# Varying an antibody Fv against ketohydroxyglutarate aldolase

The target, ketohydroxyglutarate aldolase from Actinomycetes (possibly one domain of it): MTEPVTVTVDDDGLARLPEVVAALEAAGMRVERVLAAIGAVTGTAAPDAIGDLRAVAGVDGVEPASAPFRLPPPDSDVQ

The starting Fv, with VH and VL each numbered sequentially: VH: QVKLVQSGAEVKKPGASVKVSCKASGYSFILDWIAWVRQAPGQGLEWIGEILPVIGKTNYAQKFQGRATMTADTSTSTVYMELSSLRSEDTAVYYCARDNNEISGLSVWGQGTTVTVSS VL: DIQMTQSPSSLSASVGDRVTITCQASQDDDGVLNWYQQKPGKAPKLLIYYADNLASGVPSRFSGSGSGTDYTFTISSLQPEDIATYYCQQRSGFSWTFGGGTKVEIK

Folding the sequences together gives this model.
Amino acid sequence: MTEPVTVTVDDDGLARLPEVVAALEAAGMRVERVLAAIGAVTGTAAPDAIGDLRAVAGVDGVEPASAPFRLPPPDSDVQ
Amino acid sequence: QVKLVQSGAEVKKPGASVKVSCKASGYSFILDWIAWVRQAPGQGLEWIGEILPVIGKTNYAQKFQGRATMTADTSTSTVYMELSSLRSEDTAVYYCARDNNEISGLSVWGQGTTVTVSS
Amino acid sequence: DIQMTQSPSSLSASVGDRVTITCQASQDDDGVLNWYQQKPGKAPKLLIYYADNLASGVPSRFSGSGSGTDYTFTISSLQPEDIATYYCQQRSGFSWTFGGGTKVEIK
């Protein structure tokens, strides 16, 4: 079954975020949100895909299920 | 700034298809979902679906599953929505809008494209 | 899909009146609920996101509140330029559902 995951990216990954997002999808993540301001990508993945997500170049970490990492509403002016 | 410019008005016969374009200007185009919303004359807003341009992923409202097709051309910063098997009930203004990841809301809207389906 | 029941469908009020519009979702989820304003002949405009946050440049007379299934949008002192139709919208999973709209007129 799939579960919620949060992927954090390193500085190299942030510079190439579109490529990282595409690689995460190819590795089995269903991408929901790309949060460039904090260097995070959220979505769902099967538990057996977690290792593959961690192996994507530019990924700093992958936190599965019930992660305390819940984003507050952004306070930036998006125009 | 992000700005969305849509293609011009269309007049179609029942049974035909229509393809509406939405050209984005701005640097965040490929990482935000682009939503499509329509509004029939005198009616409310109806969500059709959305596309994430970086990977071409789409989500469609159940009502439009099988009739709507969304695509993206990242080289031209343009998304497309095609609606097939048109009926008179599909007469509406069709909007594209940026589904802003940071606020999870439709923050920037295109000007709208009027599609008229007449027999 | 979540059903959104927006009330009332229309209202008339005087300049300076407090106007209240409600939206009720058929299911409680941790949903994002937004409010939009649409003036005649124009595209909708985002006013409120995440139930109670004002979008950039939106006057402070607009506000939102609520959680779970019950949400409220308020104009504290109606102005002539607020003639519009207002829509709530909830995001549920990977789909969005609009309320039926509330047409606000000045009497």
């Amino acid at each position: 079954m799939t579960e919620p995951v949060t992927v954090t990216v390193d500085d190299d990954g942030l510079a190439r975020l579109p490529e990282v997002v595409a690689a995460l999808e190819a590795a089995g993540m269903r991408v929901e949100r790309v949060l460039a301001a904090i260097g995070a990508v959220t979505g769902t993945a099967a538990p057996d895909a977690i290792g593959d997500l961690r192996a994507v170049a530019g990924v700093d970490g992958v936190e599965p299920a019930s992660a305390p990492f819940r984003l507050p509403p952004p306070d930036s002016d998006v125009q | 700034q992000v700005k969305l410019v849509q293609s011009g008005a269309e007049v179609k016969k029942p049974g035909a298809s229509v393809k509406v374009s939405c050209k984005a200007s701005g640097y965040s185009f490929i990482l935000d979902w682009i939503a499509w919303v329509r509004q029939a004359p005198g009616q409310g807003l109806e969500w059709i679906g959305e596309i994430l341009p970086v990977i071409g992923k789409t989500n469609y409202a159940q009502k439009f599953q099988g009739r709507a097709t969304m695509t993206a051309d990242t080289s031209t910063s343009t998304v497309y929505m095609e609606l097939s098997s048109l009926r008179s009930e599909d007469t509406a203004v069709y909007y594209c809008a940026r589904d802003n990841n940071e606020i999870s809301g439709l923050s920037v809207w295109g000007q709208g494209t009027t599609v008229t389906v007449s027999s | 899909d979540i059903q959104m029941t927006q009330s009332p469908s229309s209202l008339s009020a005087s300049v300076g009146d407090r106007v209240t519009i409600t939206c009720q979702a058929s299911q409680d989820d941790d949903g994002v609920l937004n409010w939009y304003q649409q003036k005649p002949g124009k595209a909708p405009k985002l006013l409120i996101y995440y139930a109670d946050n004002l979008a950039s440049g939106v006057p402070s007379r607009f506000s939102g509140s609520g959680s779970g299934t019950d949400y409220t949008f308020t104009i504290s002192s109606l102005q002539p330029e607020d003639i519009a139709t207002y829509y709530c919208q909830q995001r549920s999973g990977f789909s969005w559902t609009f309320g039926g709209g509330t047409k606000v007129e000045i009497k």

All structures and outcomes here are computed predictions, and none has been checked by experiment.

## 1. VH I55F

The first design enlarges I55 in CDR-H2 to an aromatic ring. The starting Fv, our parent, has no reliable placement on the target, so I55 has no known contacts. The design ranks worse. Its placement is also uncertain, leaving the cause unclear.

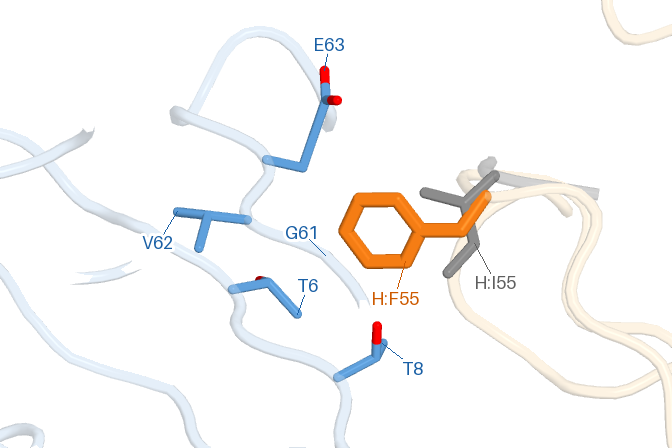
VH I55F near target T6, T8 and G61–E63, with the parent overlaid on the new pose (old side chain gray, new orange, target blue). Dashes in these pictures mark polar contacts in a single prediction; the text counts only contacts that most of the models share.

## 2. VH W33N, VL N53Y and F94R

These mutations remove rings from CDR-H1 and CDR-L3 and add one to CDR-L2, all at positions without assignable contacts. The combination underperforms in silico. No dependable pose emerges to show which change matters.

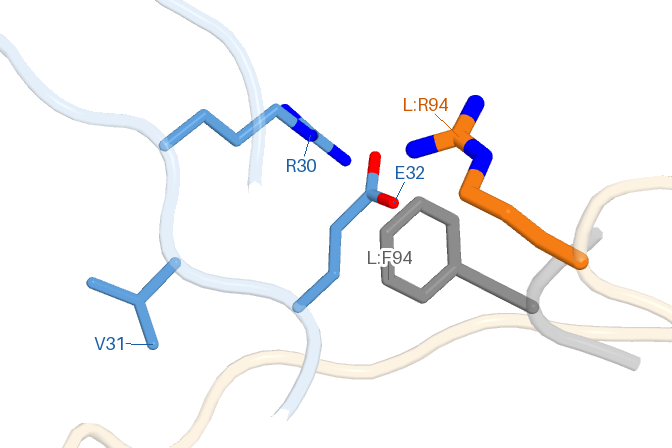
VL F94R beside target R30, V31 and E32.

## 3. VH S104P

Proline, which restricts the backbone, replaces a CDR-H3 serine with no established partner. The design ranks level with the parent. Its position on the target remains unresolved, and the mutation is set aside.

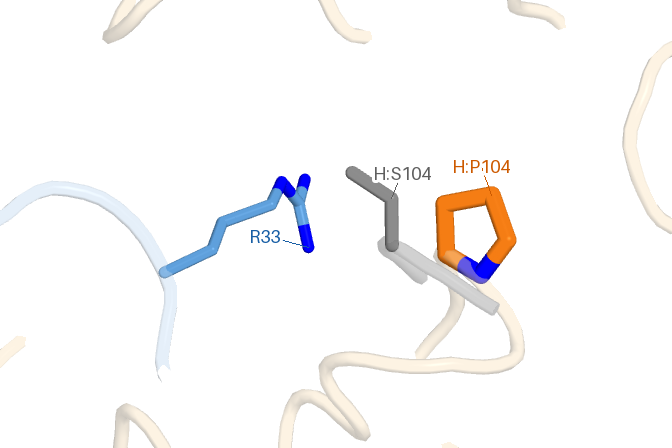
VH S104P beside target R33.

## 4. VH E102K, VL D30N and N53D

Here a charge is reversed in CDR-H3, removed from CDR-L1 and added to CDR-L2, again without known contacts. Together the mutations are predicted to destabilize the complex. The pose is too doubtful to identify a responsible charge pair.

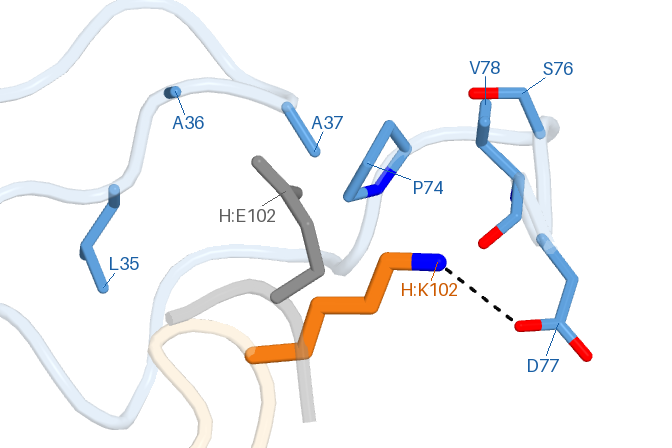
VH E102K with target L35–A37, P74 and S76–V78.

## 5. VL Y49E, N53Y and S56K

Framework Y49 changes along with CDR-L2 residues N53 and S56, none of which has a defined partner. The ranking hardly moves, and the parent stays.

The model does now place the Fv: VL E49 and Y53 lie against target P73, Y53 hydrogen-bonds to target S76, and VL K56 grazes target V78. This proline-rich tail may be too flexible to make a good anchor.

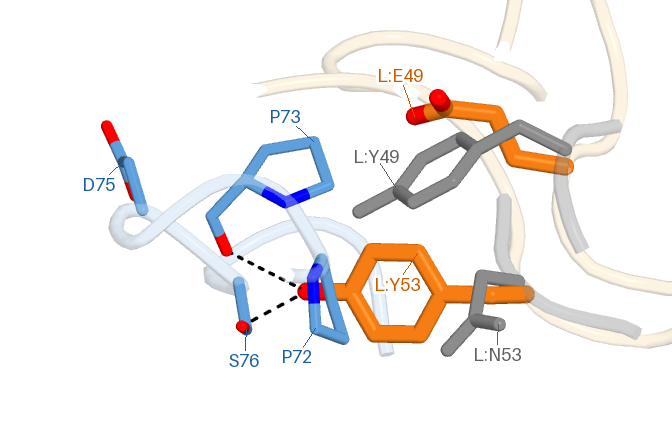
VL N53Y and Y49E near target P72, P73, D75 and S76, with the parent overlaid on the new pose.

## 6. VH N100W, E102V and S104W

Three polar CDR-H3 residues, their contacts unknown, become hydrophobic. This design ranks below the parent. The added bulk yields no trustworthy pose from which to explain the loss.

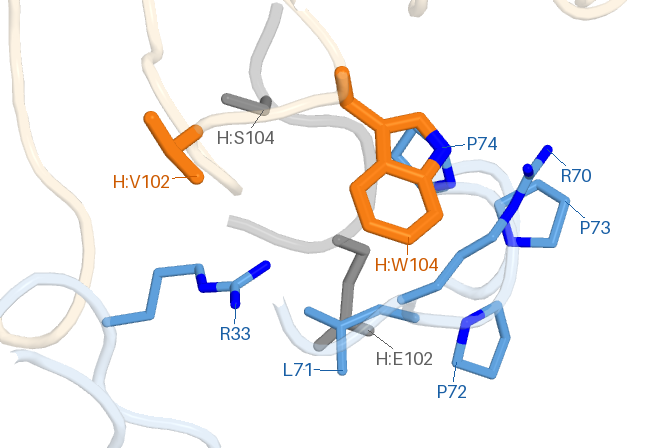
VH E102V and S104W near target R33 and R70–P74, with the parent overlaid on the new pose.

## 7. VH L31R, VL Y50G

A CDR-H1 leucine becomes charged and a CDR-L2 tyrosine loses its side chain; neither has an identified partner. In silico, the pair underperforms. Losing hydrophobic surface could be the reason, but there is no credible pose to confirm it.

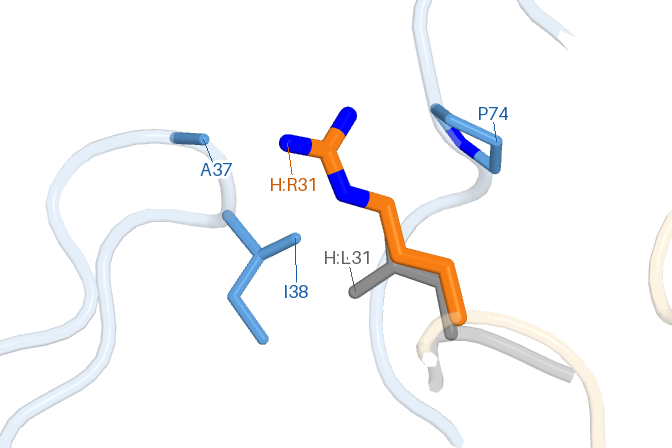
VH L31R near target A37, I38 and P74, with the parent overlaid on the new pose.

## 8. VL R91Y

Tyrosine replaces a CDR-L3 arginine whose contacts are undetermined. The design ranks far better and becomes the parent.

The Fv now has a well-defined pose, with VL Y91 hydrogen-bonding to target E32 and resting against target F69. Tyrosine probably suits this spot because it offers a hydroxyl to the carboxylate and a ring to the phenylalanine. Arginine could also pair with the glutamate, but its charge may be unwelcome near target R33.

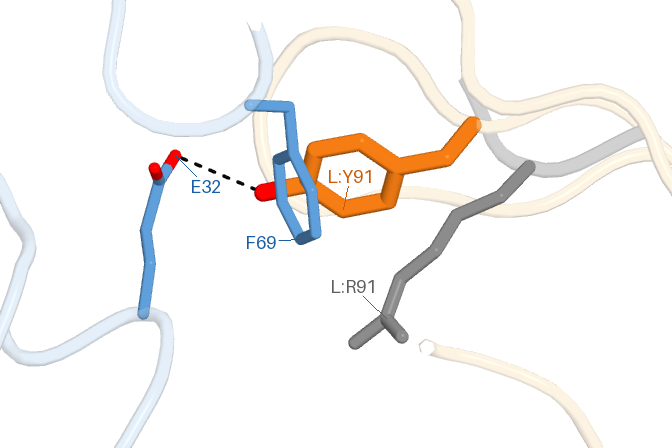
VL R91Y with target E32 and F69.

## 9. VH I55T and N101S, VL D30G

In the parent, VH I55 lies against target V21, A22 and E25 on a helix. VH N101 contacts target V34 and forms backbone-mediated hydrogen bonds with it and R33, while VL D30 skims target A67 and R70. The mutations are predicted to stabilize the complex, and all carry forward.

VH T55 keeps the contact with target E25, and VH V54 now meets target V21. VH S101 only brushes target R33–L35, as VL G30 does target P68 and R70. Smaller side chains may let the loops settle more comfortably, though no single mutation can be credited.

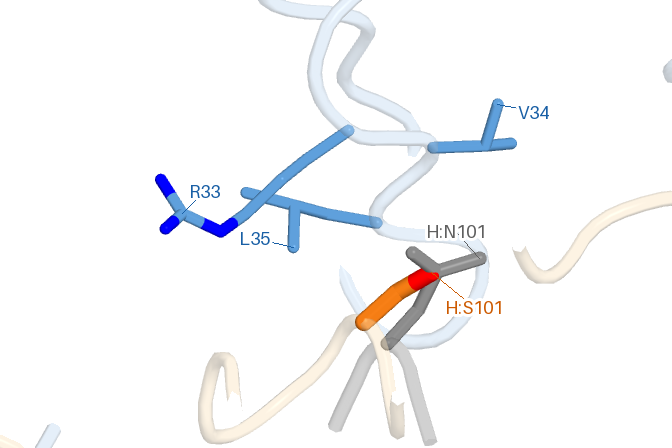
VH N101S beside target R33, V34 and L35.

## 10. VL G30V and F94K

VL G30 makes only glancing contact with target P68 and R70, whereas VL F94 covers target R30, E32 and T44 on the strands. The design ranks far worse.

The pose becomes unreliable. Lysine removes a flat contact surface and may bring positive charge near target R30, as could the arginine in design 2. Valine might also crowd CDR-L1, so the blame cannot be divided.

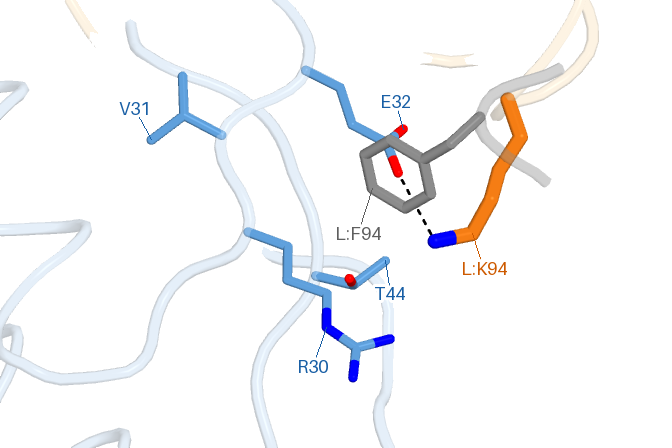
VL F94K with target R30–E32 and T44.

## 11. VH K57R

K57 in CDR-H2 leans on target E25, and arginine preserves its charge. Predicted stability is essentially unchanged, so lysine stays.

VH R57 forms a salt bridge with target E25 but also presses against the positively charged target R30. Attraction and repulsion plausibly cancel.

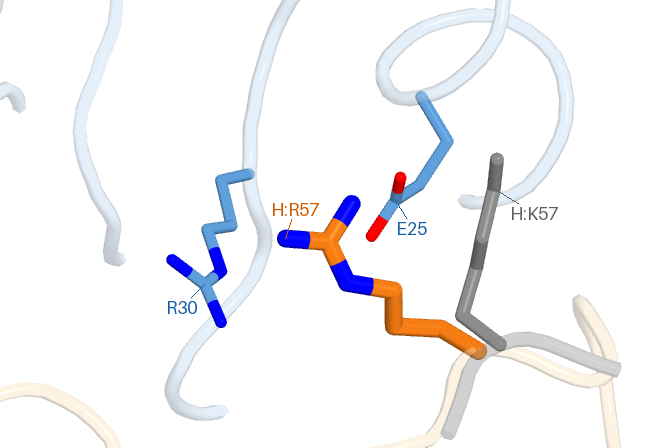
VH K57R with target E25 and R30.

## 12. VH I30L and S104P

I30 in CDR-H1 touches target P18, and S104 in CDR-H3 sits against target R33. The pair outperforms the parent in silico and takes its place.

VH L30 keeps the proline contact, while VH P104 scarcely reaches target R33. That arginine gains a salt bridge with VH D99 and a hydrogen bond to the VH N100 backbone, and VH S101 now nestles against target V34. Proline may shape CDR-H3 for these contacts. However, it made no difference alone in design 3, before the pose was defined, and leucine may contribute here.

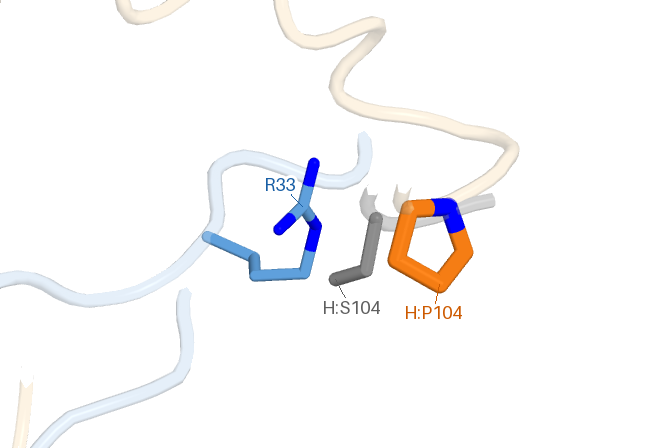
VH S104P next to target R33.

## 13. VH W33F

W33 in CDR-H1 hydrogen-bonds to the backbone of target E32. Changing it to phenylalanine is predicted to destabilize the complex severely.

VH F33 still touches target E32, but it is smaller and lacks the indole NH. This single mutation suggests that an aromatic ring is not enough where the target's strand backbone needs a donor.

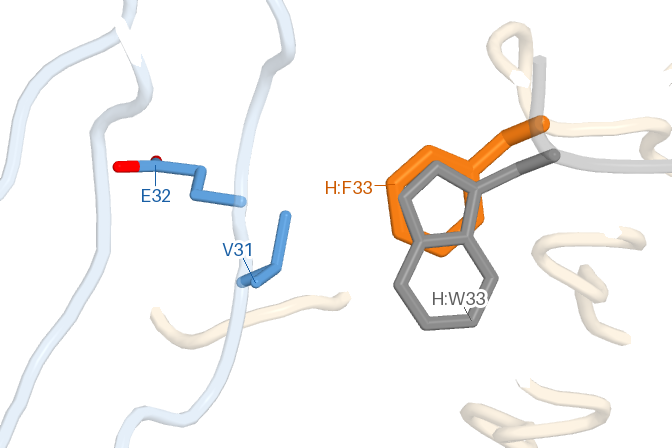
VH W33F beside target V31 and E32.

## 14. VH K57R and L106F

VH K57 rests on target E25, while L106 in CDR-H3 has no persistent target contact. The design ranks about the same as the parent and is not kept.

VH R57 again bridges to target E25 while approaching target R30. VH F106 stays off the target, and a new contact between VH P104 and target F69 brings no evident benefit.

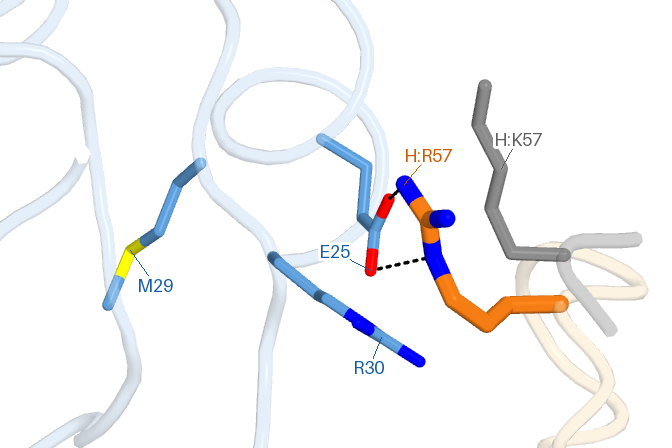
VH K57R with target E25, M29 and R30.

## 15. VH I34V and K57R, VL G93D

The mutation at VH K57, which contacts target E25, is joined by changes at two positions that make no lasting target contact. In silico the design matches the parent, which is retained.

VH V34 and VL D93 do not engage the target either. VH R57 repeats its mix of salt bridge and like-charge approach, consistent with the same trade-off.

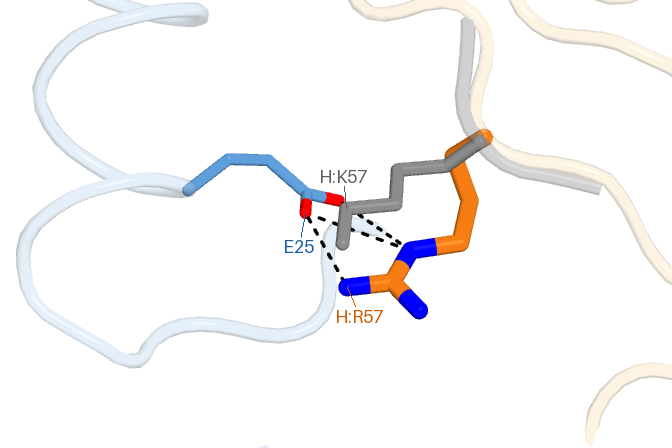
VH K57R beside target E25.

## 16. VH L31F, N100Q and E102L

VH L31 fits against hydrophobic target residues L17, P18, V21 and V34. The VH N100 backbone bonds to target R33, and VH E102 touches target L35 while hydrogen-bonding to the backbone of A36 and A37. The design underperforms by a wide margin.

VH Q100 preserves the backbone bond, but VH L102 keeps only the contact with target L35. VH F31 trades target V21 for A36, and VH V54 and S101 lose their packing with target V21 and V34, respectively. An oversized ring and the missing loop hydrogen bonds are both plausible causes.

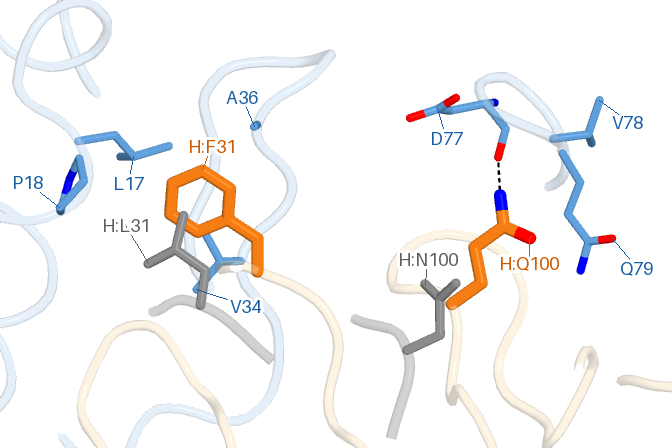
VH L31F and N100Q with target L17, P18, V34, A36 and D77–Q79.

## 17. VH D99A and P104L, VL Y91P

VH D99 forms a salt bridge with target R33, which VH P104 touches lightly. VL Y91 bonds to target E32 and contacts F69. This design ranks far below the parent.

The model can no longer place the Fv with confidence. Losing both the salt bridge and the tyrosine is a likely explanation, though the prolines removed and introduced could also reshape the loops.

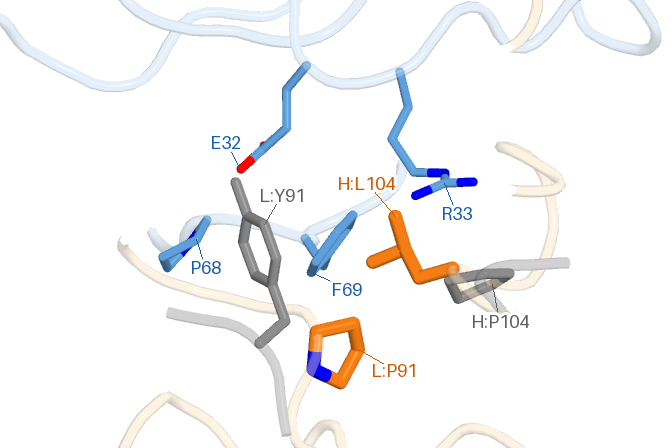
VH P104L and VL Y91P near target E32, R33, P68 and F69, overlaid on the parent's pose.

## What the predictions favor

Design 12 is the best overall, ranking far better than the start and having a confidently predicted interface. It carries VH I30L, I55T, N101S and S104P, with VL D30G and R91Y.

Its sequence: VH: QVKLVQSGAEVKKPGASVKVSCKASGYSFLLDWIAWVRQAPGQGLEWIGEILPVTGKTNYAQKFQGRATMTADTSTSTVYMELSSLRSEDTAVYYCARDNSEIPGLSVWGQGTTVTVSS VL: DIQMTQSPSSLSASVGDRVTITCQASQDDGGVLNWYQQKPGKAPKLLIYYADNLASGVPSRFSGSGSGTDYTFTISSLQPEDIATYYCQQYSGFSWTFGGGTKVEIK

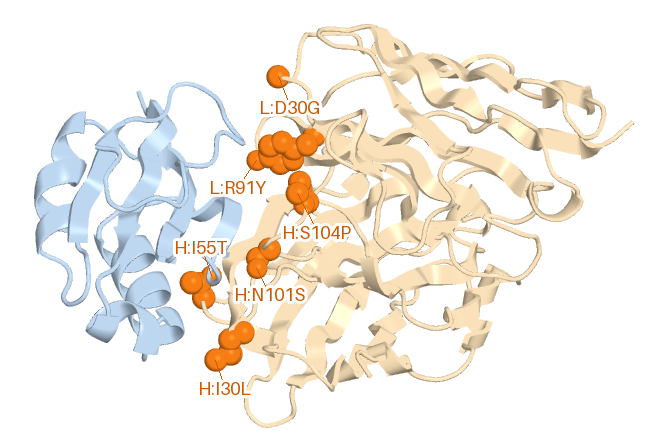
The final complex, with the target pale blue, the Fv pale orange and side chains that differ from the start as orange spheres.

The predictions favor a binder centered on the target's R30–L35 strand. The clearest preferences, each isolated by a single mutation, are tyrosine at VL 91, bridging target E32 and F69, and tryptophan at VH 33, bonding to the target E32 backbone.

Other roles are inferred from contacts and combined mutations. Acidic VH D99 pairs with target R33, while VH S101 and E102 hydrogen-bond to the target backbone at V34, A36 and A37. Aliphatic VH L30, L31 and V54 cover the target patch around P18 and V21. Aromatic VL F94 lies across the strands, and VL V32 and Y50 help hold target F69.

The modelled results argue against losing the donor at VH 33, and more tentatively against enlarging VH 31, stripping polar groups from CDR-H3 or placing a positive charge at VL 94. They show no gain from reaching for the target's tail, or from a salt bridge that also brings a like charge close to target R30.